# Minibinder mutations against UPF0248 protein HZB03_02475

The target is UPF0248 protein HZB03_02475 from a Candidatus Woesearchaeota archaeon.

Target sequence: MQPIRELLSKIMWDPNENPELYSIFYLDRIKNKLAEVTFEDIISISENFMLITHDDEQVDIPLHRVREVRCEGKLIWQRPKSEMD

Starting binder sequence: QEESEYDLKAEKFRERMERYAKKFIRFIRRRARKNAKGGKSHGGGRAEIYQQFKPYLQYMPPYHREYFEALVLRRLLQ

The predicted pose of the binder on its target:
């Protein structure tokens, strides 16, 4: 399975990709629910984190919290359940 | 017709690069201002913050990276 960092970097920087079609869903530990972020809100992607802007604040989200990536609503990447724990 | 579609894709990609550069510059400027206000050791000025994040640009295709860095440096260090 493709590492999430490589997938996100490809979507962000590959000229043949259209980031506007994608959504990223990560686990919000406080609400214990999936939260949605789009590529418009991503500032940078590092080895283990993505830096996003949320309500004019900058937040580091650990990449291991990413659960799903969807393209036009269709699931294209999902974290294996064995890795969720 | 084929050329028209190709030109449109290239223009959209350039616009994406410019949007990403603008976000990156805004982030660096904001952090540099916070560092100056806090007078603190974790940061520095804009050039130092850029150098800290420059290695992560290696995930870009090489020839796009050169264009992106030129955009950032032109606006950031003025």
């Amino acid at each position: 399975m493709q590492p999430i960092r490589e997938l996100l970097s490809k979507i962000m920087w590959d000229p043949n990709e259209n980031p506007e079609l994608y959504s990223i869903f990560y686990l919000d530990r406080i609400k214990n629910k999936l939260a949605e972020v789009t590529f418009e809100d991503i500032i940078s992607i590092s080895e283990n984190f993505m830096l996003i802007t949320h309500d004019d604040e900058q937040v580091d989200i650990p990449l291991h919290r990413v659960r799903e990536v969807r393209c036009e609503g269709k699931l294209i990447w999902q974290r294996p359940k064995s890795e969720m724990d | 017709q084929e050329e028209s579609e190709y030109d449109l894709k290239a223009e959209k990609f350039r616009e994406r690069m410019e949007r990403y550069a603008k976000k990156f510059i805004r982030f660096i400027r904001r952090r540099a201002r916070k560092n100056a206000k806090g007078g603190k050791s974790h940061g520095g000025g804009r050039a130092e913050i850029y150098q800290q994040f420059k290695p992560y640009l290696q995930y870009m295709p090489p020839y796009h990276r050169e264009y992106f860095e030129a955009l950032v440096l032109r606006r950031l260090l003025q």

All structures and outcomes here are computed predictions, and none has been tested by experiment.

1. Binder Tyr20 to Gln is evaluated for its effect on binding, and the predicted call is favorable. On helix 1, the tyrosine lies against target Met12 and Trp13. Glutamine keeps both contacts and adds hydrogen bonds to the backbone of target Ile42 and Ile43, so its flexible amide probably satisfies polar groups that the ring does not. The mutation is kept.

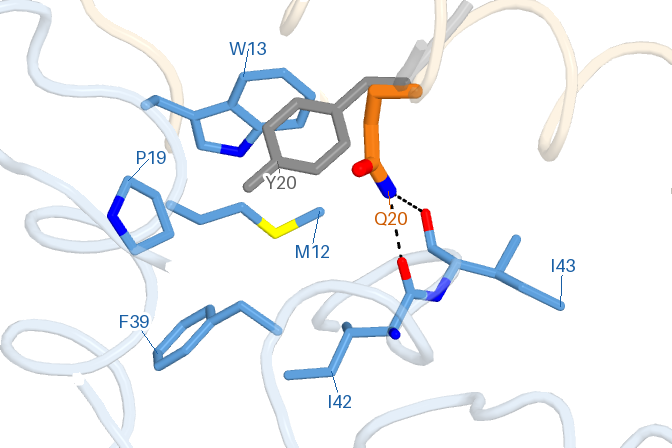
Binder Tyr20 (gray) to Gln (orange), with target Met12, Trp13, Pro19, Phe39, Ile42 and Ile43 in blue. Only one of the repeated predictions is pictured each time, with dashes for its possible hydrogen bonds; the discussion ignores those that don't recur across predictions.

2. Put simply, His64 to Val is predicted to make the binder stick much more tightly than the best design so far. This helix 3 position moves its contact from target Pro15 to Trp13, whose indole ring plausibly suits a compact, nonpolar neighbor. Binder Phe24 also meets target Ile43, while binder Tyr56 and Tyr59 leave target Ser46 and Arg5. Val64 is carried forward.

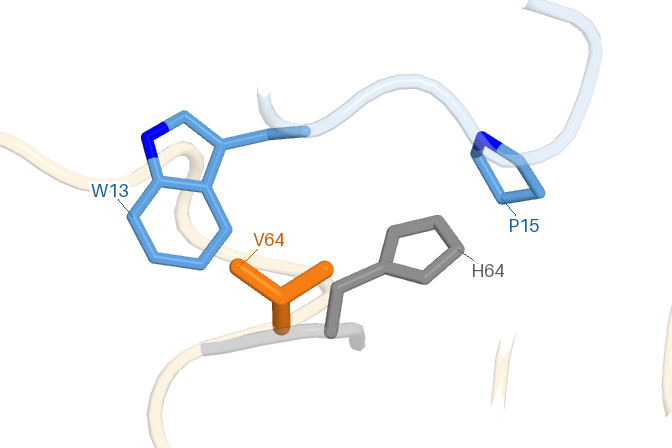
Binder His64 to Val, with target Trp13 and Pro15.

3. With Phe13 to Leu and Phe27 to Tyr, both on helix 1, modelled binding is compromised. Leu13 rests on target Trp13 in place of Pro15, while Tyr27 keeps target Ile43, Leu51 and Gln58. Among other shifts, binder Lys9 gains a hydrogen bond to target Asn16, and binder Phe68 loses target Trp13. This candidate alone cannot separate the two mutations, and neither is kept.

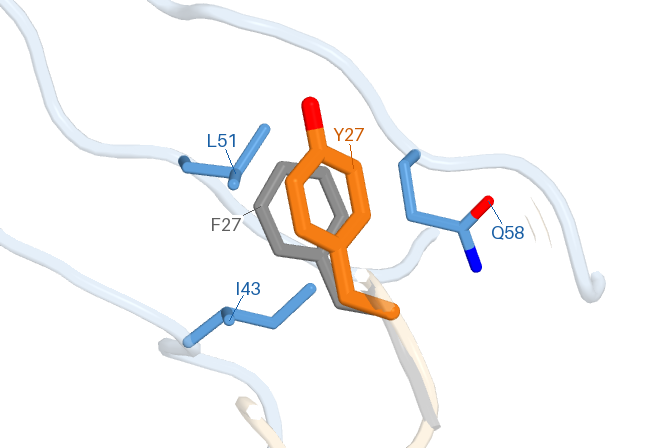
Binder Phe27 to Tyr, with target Ile43, Leu51 and Gln58.

4. Predicted binding after Phe13 to Leu alone: reduced. Phenylalanine sits against target Pro15, whereas leucine only grazes target Trp13 and Pro15. Aromatic faces pair well with proline rings, and losing that pairing may outweigh a new contact between binder Tyr59 and target Glu47. Phe13 stays.

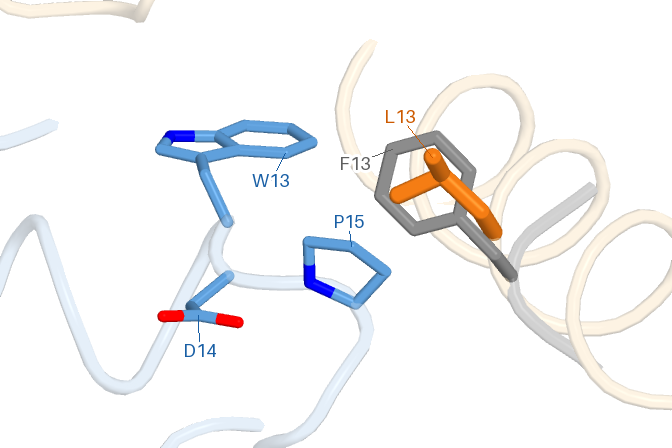
Binder Phe13 to Leu, with target Trp13, Asp14 and Pro15.

5. Tyr63 to Phe and Phe68 to Met are evaluated together, and the computed call is neutral. These helix 3 residues keep their respective partners, target Pro15 and Trp13, though binder Gln20 loses its hydrogen bond to the backbone of target Ile42. Similar nonpolar packing may explain the similar result. The best design so far is unchanged.

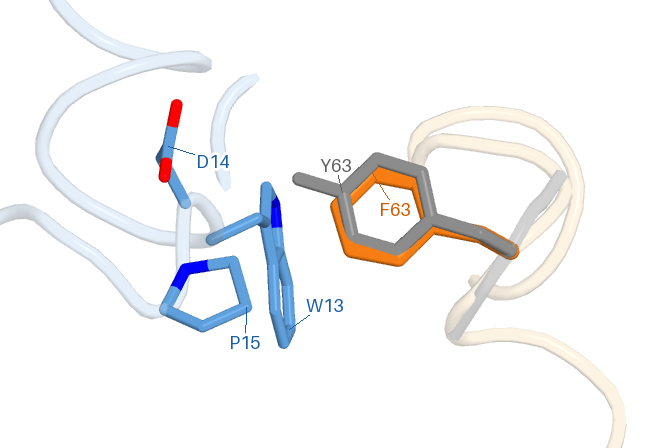
Binder Tyr63 to Phe, with target Trp13, Asp14 and Pro15.

6. Ile28 to Leu is expected to make the binder hold the target more tightly. Neither side chain at this helix 1 position makes lasting contact with the target, so the contacts do not explain the gain. Leucine generally favors helices more than isoleucine does, which might steady the segment carrying binder Phe27 and Arg30. Leu28 is kept.

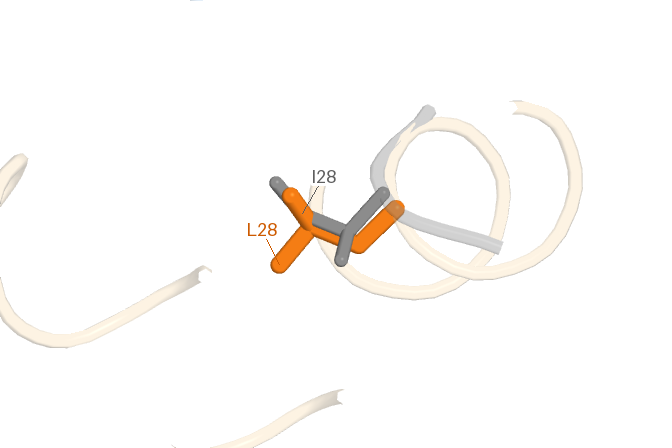
Binder Ile28 to Leu, with no target residue close enough to draw.

7. With Phe24 to Val and Arg75 to Leu, binding is predicted to improve. On helix 1, Phe24 lies against target Ile43 and Ser44, while the smaller valine only brushes Ile43. Position 75, on helix 3, has no stable target contact before or after. The contacts offer no clear reason for the gain, and neither mutation can be credited alone. Both are carried forward.

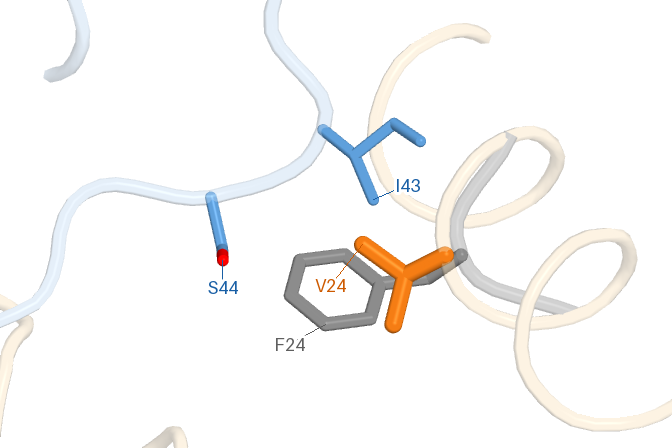
Binder Phe24 to Val, with target Ile43 and Ser44.

8. Computed binding after Phe13 to Leu, now on the updated design: greatly reduced. Leucine reaches both target Trp13 and Pro15, and new contacts appear elsewhere, but binder Lys23 loses its hydrogen bond to the backbone of target Phe39. Touching the proline is apparently no substitute for covering it with a flat ring. The candidate is dropped.

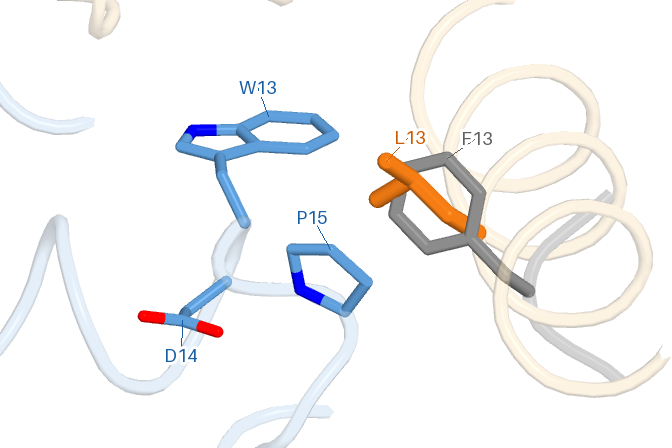
Binder Phe13 to Leu, beside target Trp13, Asp14 and Pro15.

9. Phe27 to His is assessed, and the predicted effect on binding is neutral. Histidine keeps the contacts with target Ile43, Leu51 and Gln58, and binder Tyr59 picks up target Glu47. This patch seems to accept a smaller, more polar ring. The best design so far retains Phe27.

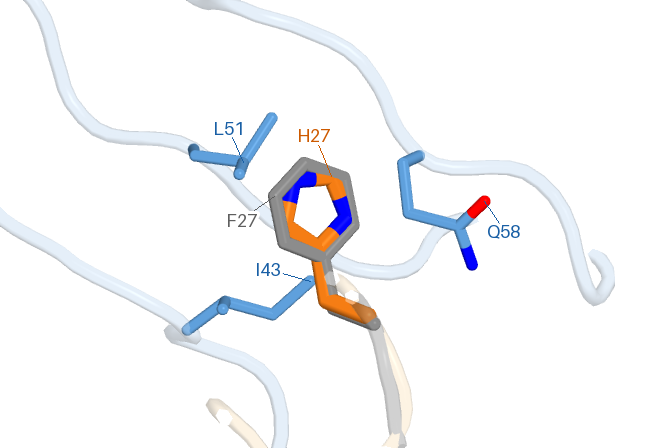
Binder Phe27 to His, with target Ile43, Leu51 and Gln58.

10. In short, Ile49 to Arg is predicted to make the binder stick far less tightly. Neither residue at this helix 2 position steadily touches the target. Binder Arg30 loses its hydrogen bond to target Gln58, while binder Tyr59 and Tyr63 gain contacts. These shifts hardly explain so large a drop; a charge replacing a hydrophobic side chain may disturb the binder's own packing. Ile49 stays.

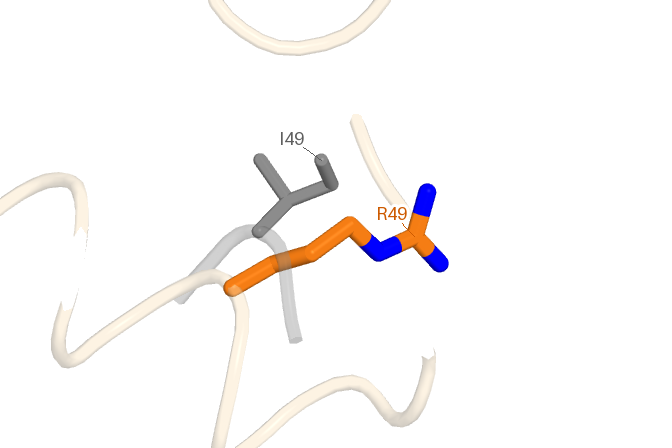
Binder Ile49 to Arg, with no target residue near enough to show.

11. With Glu3 to Leu, binding is expected to stay about the same. This position near the start of helix 1 has no persistent target partner in either form, which fits the indifference to losing its charge. The mutation is not kept.

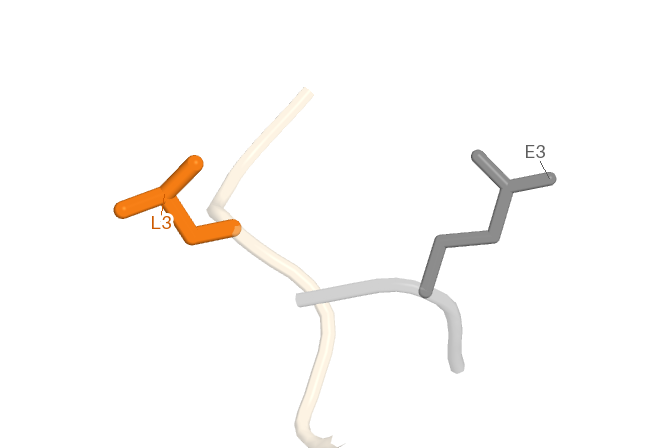
Binder Glu3 to Leu, with the old binder laid onto the new pose and no target residue close enough to draw.

12. Modelled binding after Phe68 to Tyr: reduced. Both rings lean on target Trp13, but binder Arg30 loses its hydrogen bond to the backbone of target Asp56. The added hydroxyl may be unwelcome in a nonpolar spot, consistent with methionine being tolerated there in candidate 5. Phe68 is retained.

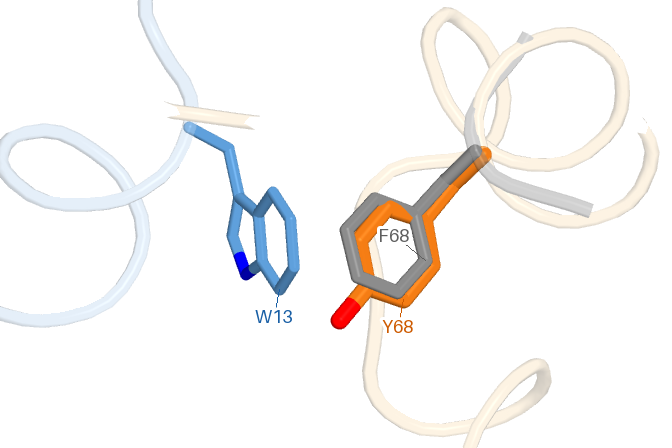
Binder Phe68 to Tyr, with target Trp13.

13. Phe13 to Met is evaluated, and the predicted call is strongly unfavorable. Methionine contacts target Trp13 as well as Pro15, and gains elsewhere include a hydrogen bond from binder Lys9 to target Asn16. As with leucine, a nonpolar chain seems unable to replace the aromatic face. The candidate is set aside.

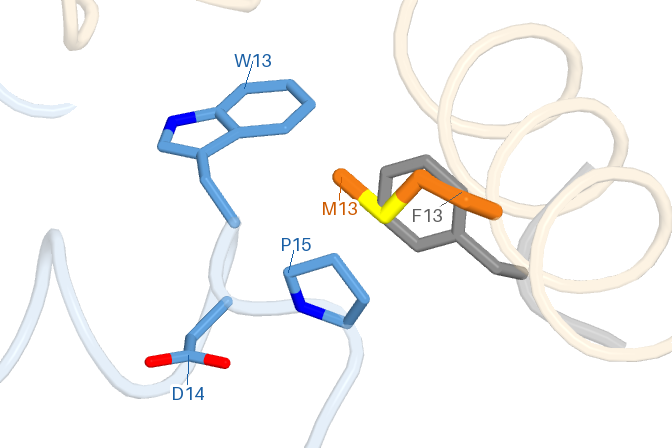
Binder Phe13 to Met, with target Trp13, Asp14 and Pro15.

14. Together, Val24 to Phe and Gly45 to Ile are predicted to loosen the binder's grip. Phe24 restores the contacts with target Ile43 and Ser44, while loop position 45 remains without a steady target partner. The loop may need glycine's flexibility, or position 24 may prefer a small residue, but neither effect is isolated. Both mutations are dropped.

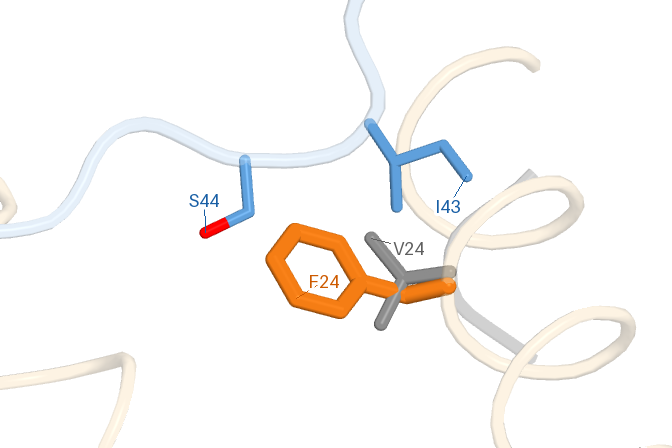
Binder Val24 to Phe, with target Ile43 and Ser44.

15. With Lys40 to Met, computed binding is essentially untouched. Neither residue at this loop position engages the target consistently, so the charge probably matters little to the interface. The best design so far stands.

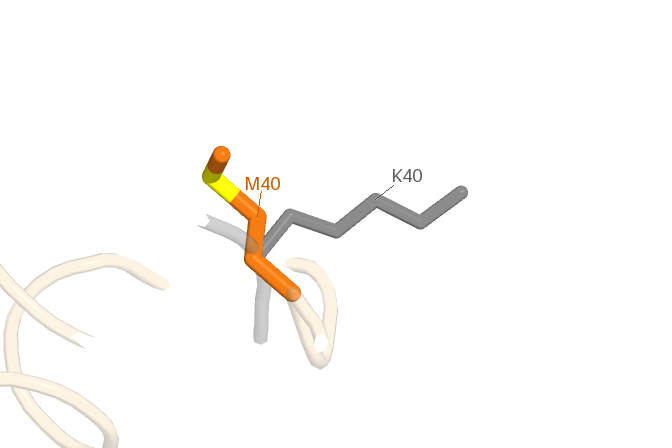
Binder Lys40 to Met, with no target residue near enough to draw.

16. Expected binding after Phe13 to Ile: sharply reduced. Isoleucine contacts target Trp13 and gives up Pro15. New links from binder Lys9 to target Asn16 and binder Tyr59 to target Glu47 do not compensate, again suggesting that the ring against the proline matters. Phe13 stays.

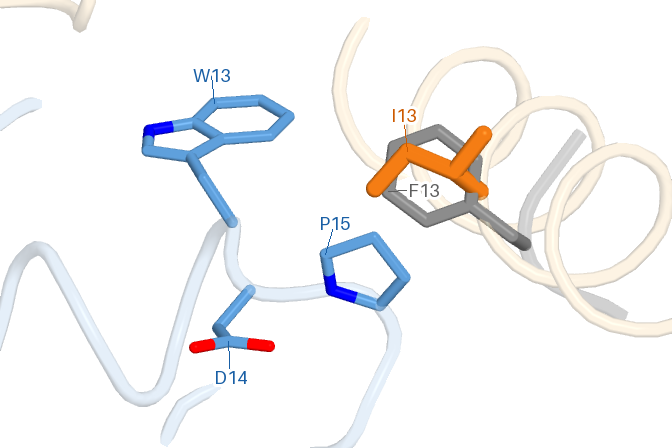
Binder Phe13 to Ile, with target Trp13, Asp14 and Pro15.

17. Arg30 to Lys is assessed for binding, and the modelled call is neutral. On helix 1, arginine hydrogen-bonds to the backbone of target Asp56 and both bonds to and lies along target Gln58. Lysine only skims them. Those bonds may be worth little in competition with water, or the retained charge may suffice. Arg30 remains.

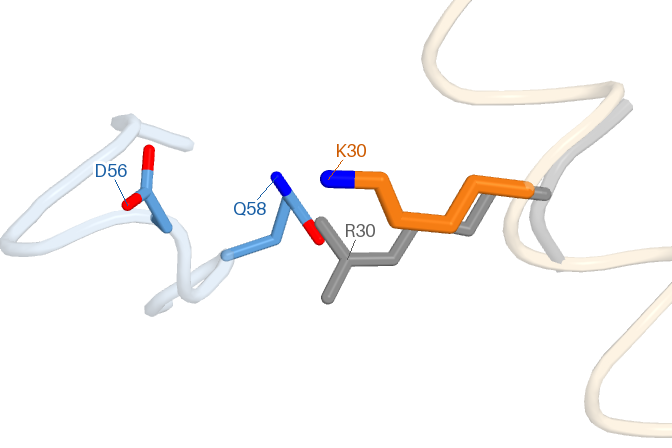
Binder Arg30 to Lys, with target Asp56 and Gln58.

18. Put simply, Met17 to Leu is predicted to leave the binder sticking about as before. Both helix 1 side chains rest on target Trp13, which seems to accept either nonpolar shape. Binder Tyr63 gains a hydrogen bond to that tryptophan's backbone, and binder Arg30 loses one to target Gln58. The mutation is not carried forward.

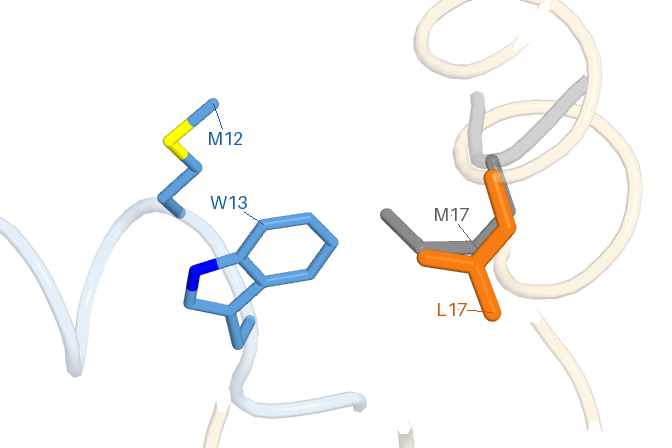
Binder Met17 to Leu, with target Met12 and Trp13.

The best design overall is candidate 7, which carries Tyr20 to Gln, Phe24 to Val, Ile28 to Leu, His64 to Val and Arg75 to Leu. It is predicted to be far better than the starting binder, and its interface is modelled with confidence.

Final binder sequence: QEESEYDLKAEKFRERMERQAKKVIRFLRRRARKNAKGGKSHGGGRAEIYQQFKPYLQYMPPYVREYFEALVLRLLLQ

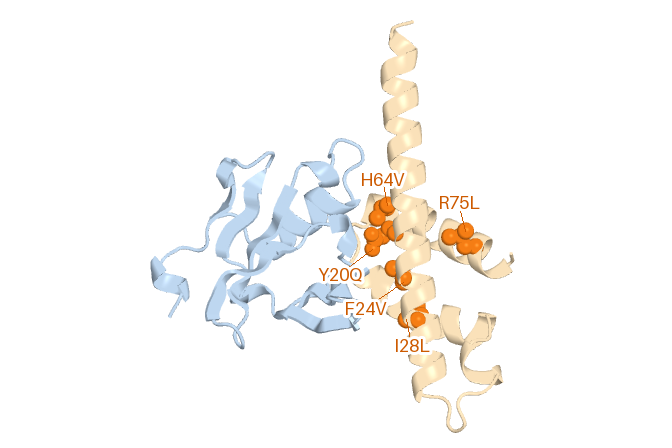
The final complex, with the target in pale blue, the binder in pale orange and the side chains that differ from the start as orange spheres.

The predictions favor nonpolar side chains around target Trp13, supplied by binder Met17, Met60, Pro61, Val64 and Phe68, and an aromatic ring at binder position 13 against target Pro15. They also favor polar side chains that reach the target's backbone. Binder Gln20 bonds to target Ile42 and Ile43, while binder Arg16 and Lys23, neither of which is varied, bond around target Met12 to Glu17 and Phe39 to Ile42, respectively. A ring at binder position 27 covers target Ile43, Leu51 and Gln58, and histidine serves about as well as phenylalanine. Binder position 17 tolerates leucine and position 30 lysine, while position 28, outside the contact surface, prefers leucine to isoleucine.

In the binder, the predictions argue against leucine, isoleucine or methionine at position 13, tyrosine at 68 and arginine at 49. Extra contacts alone are a poor guide, since several candidates gain them and are still predicted to bind much less well.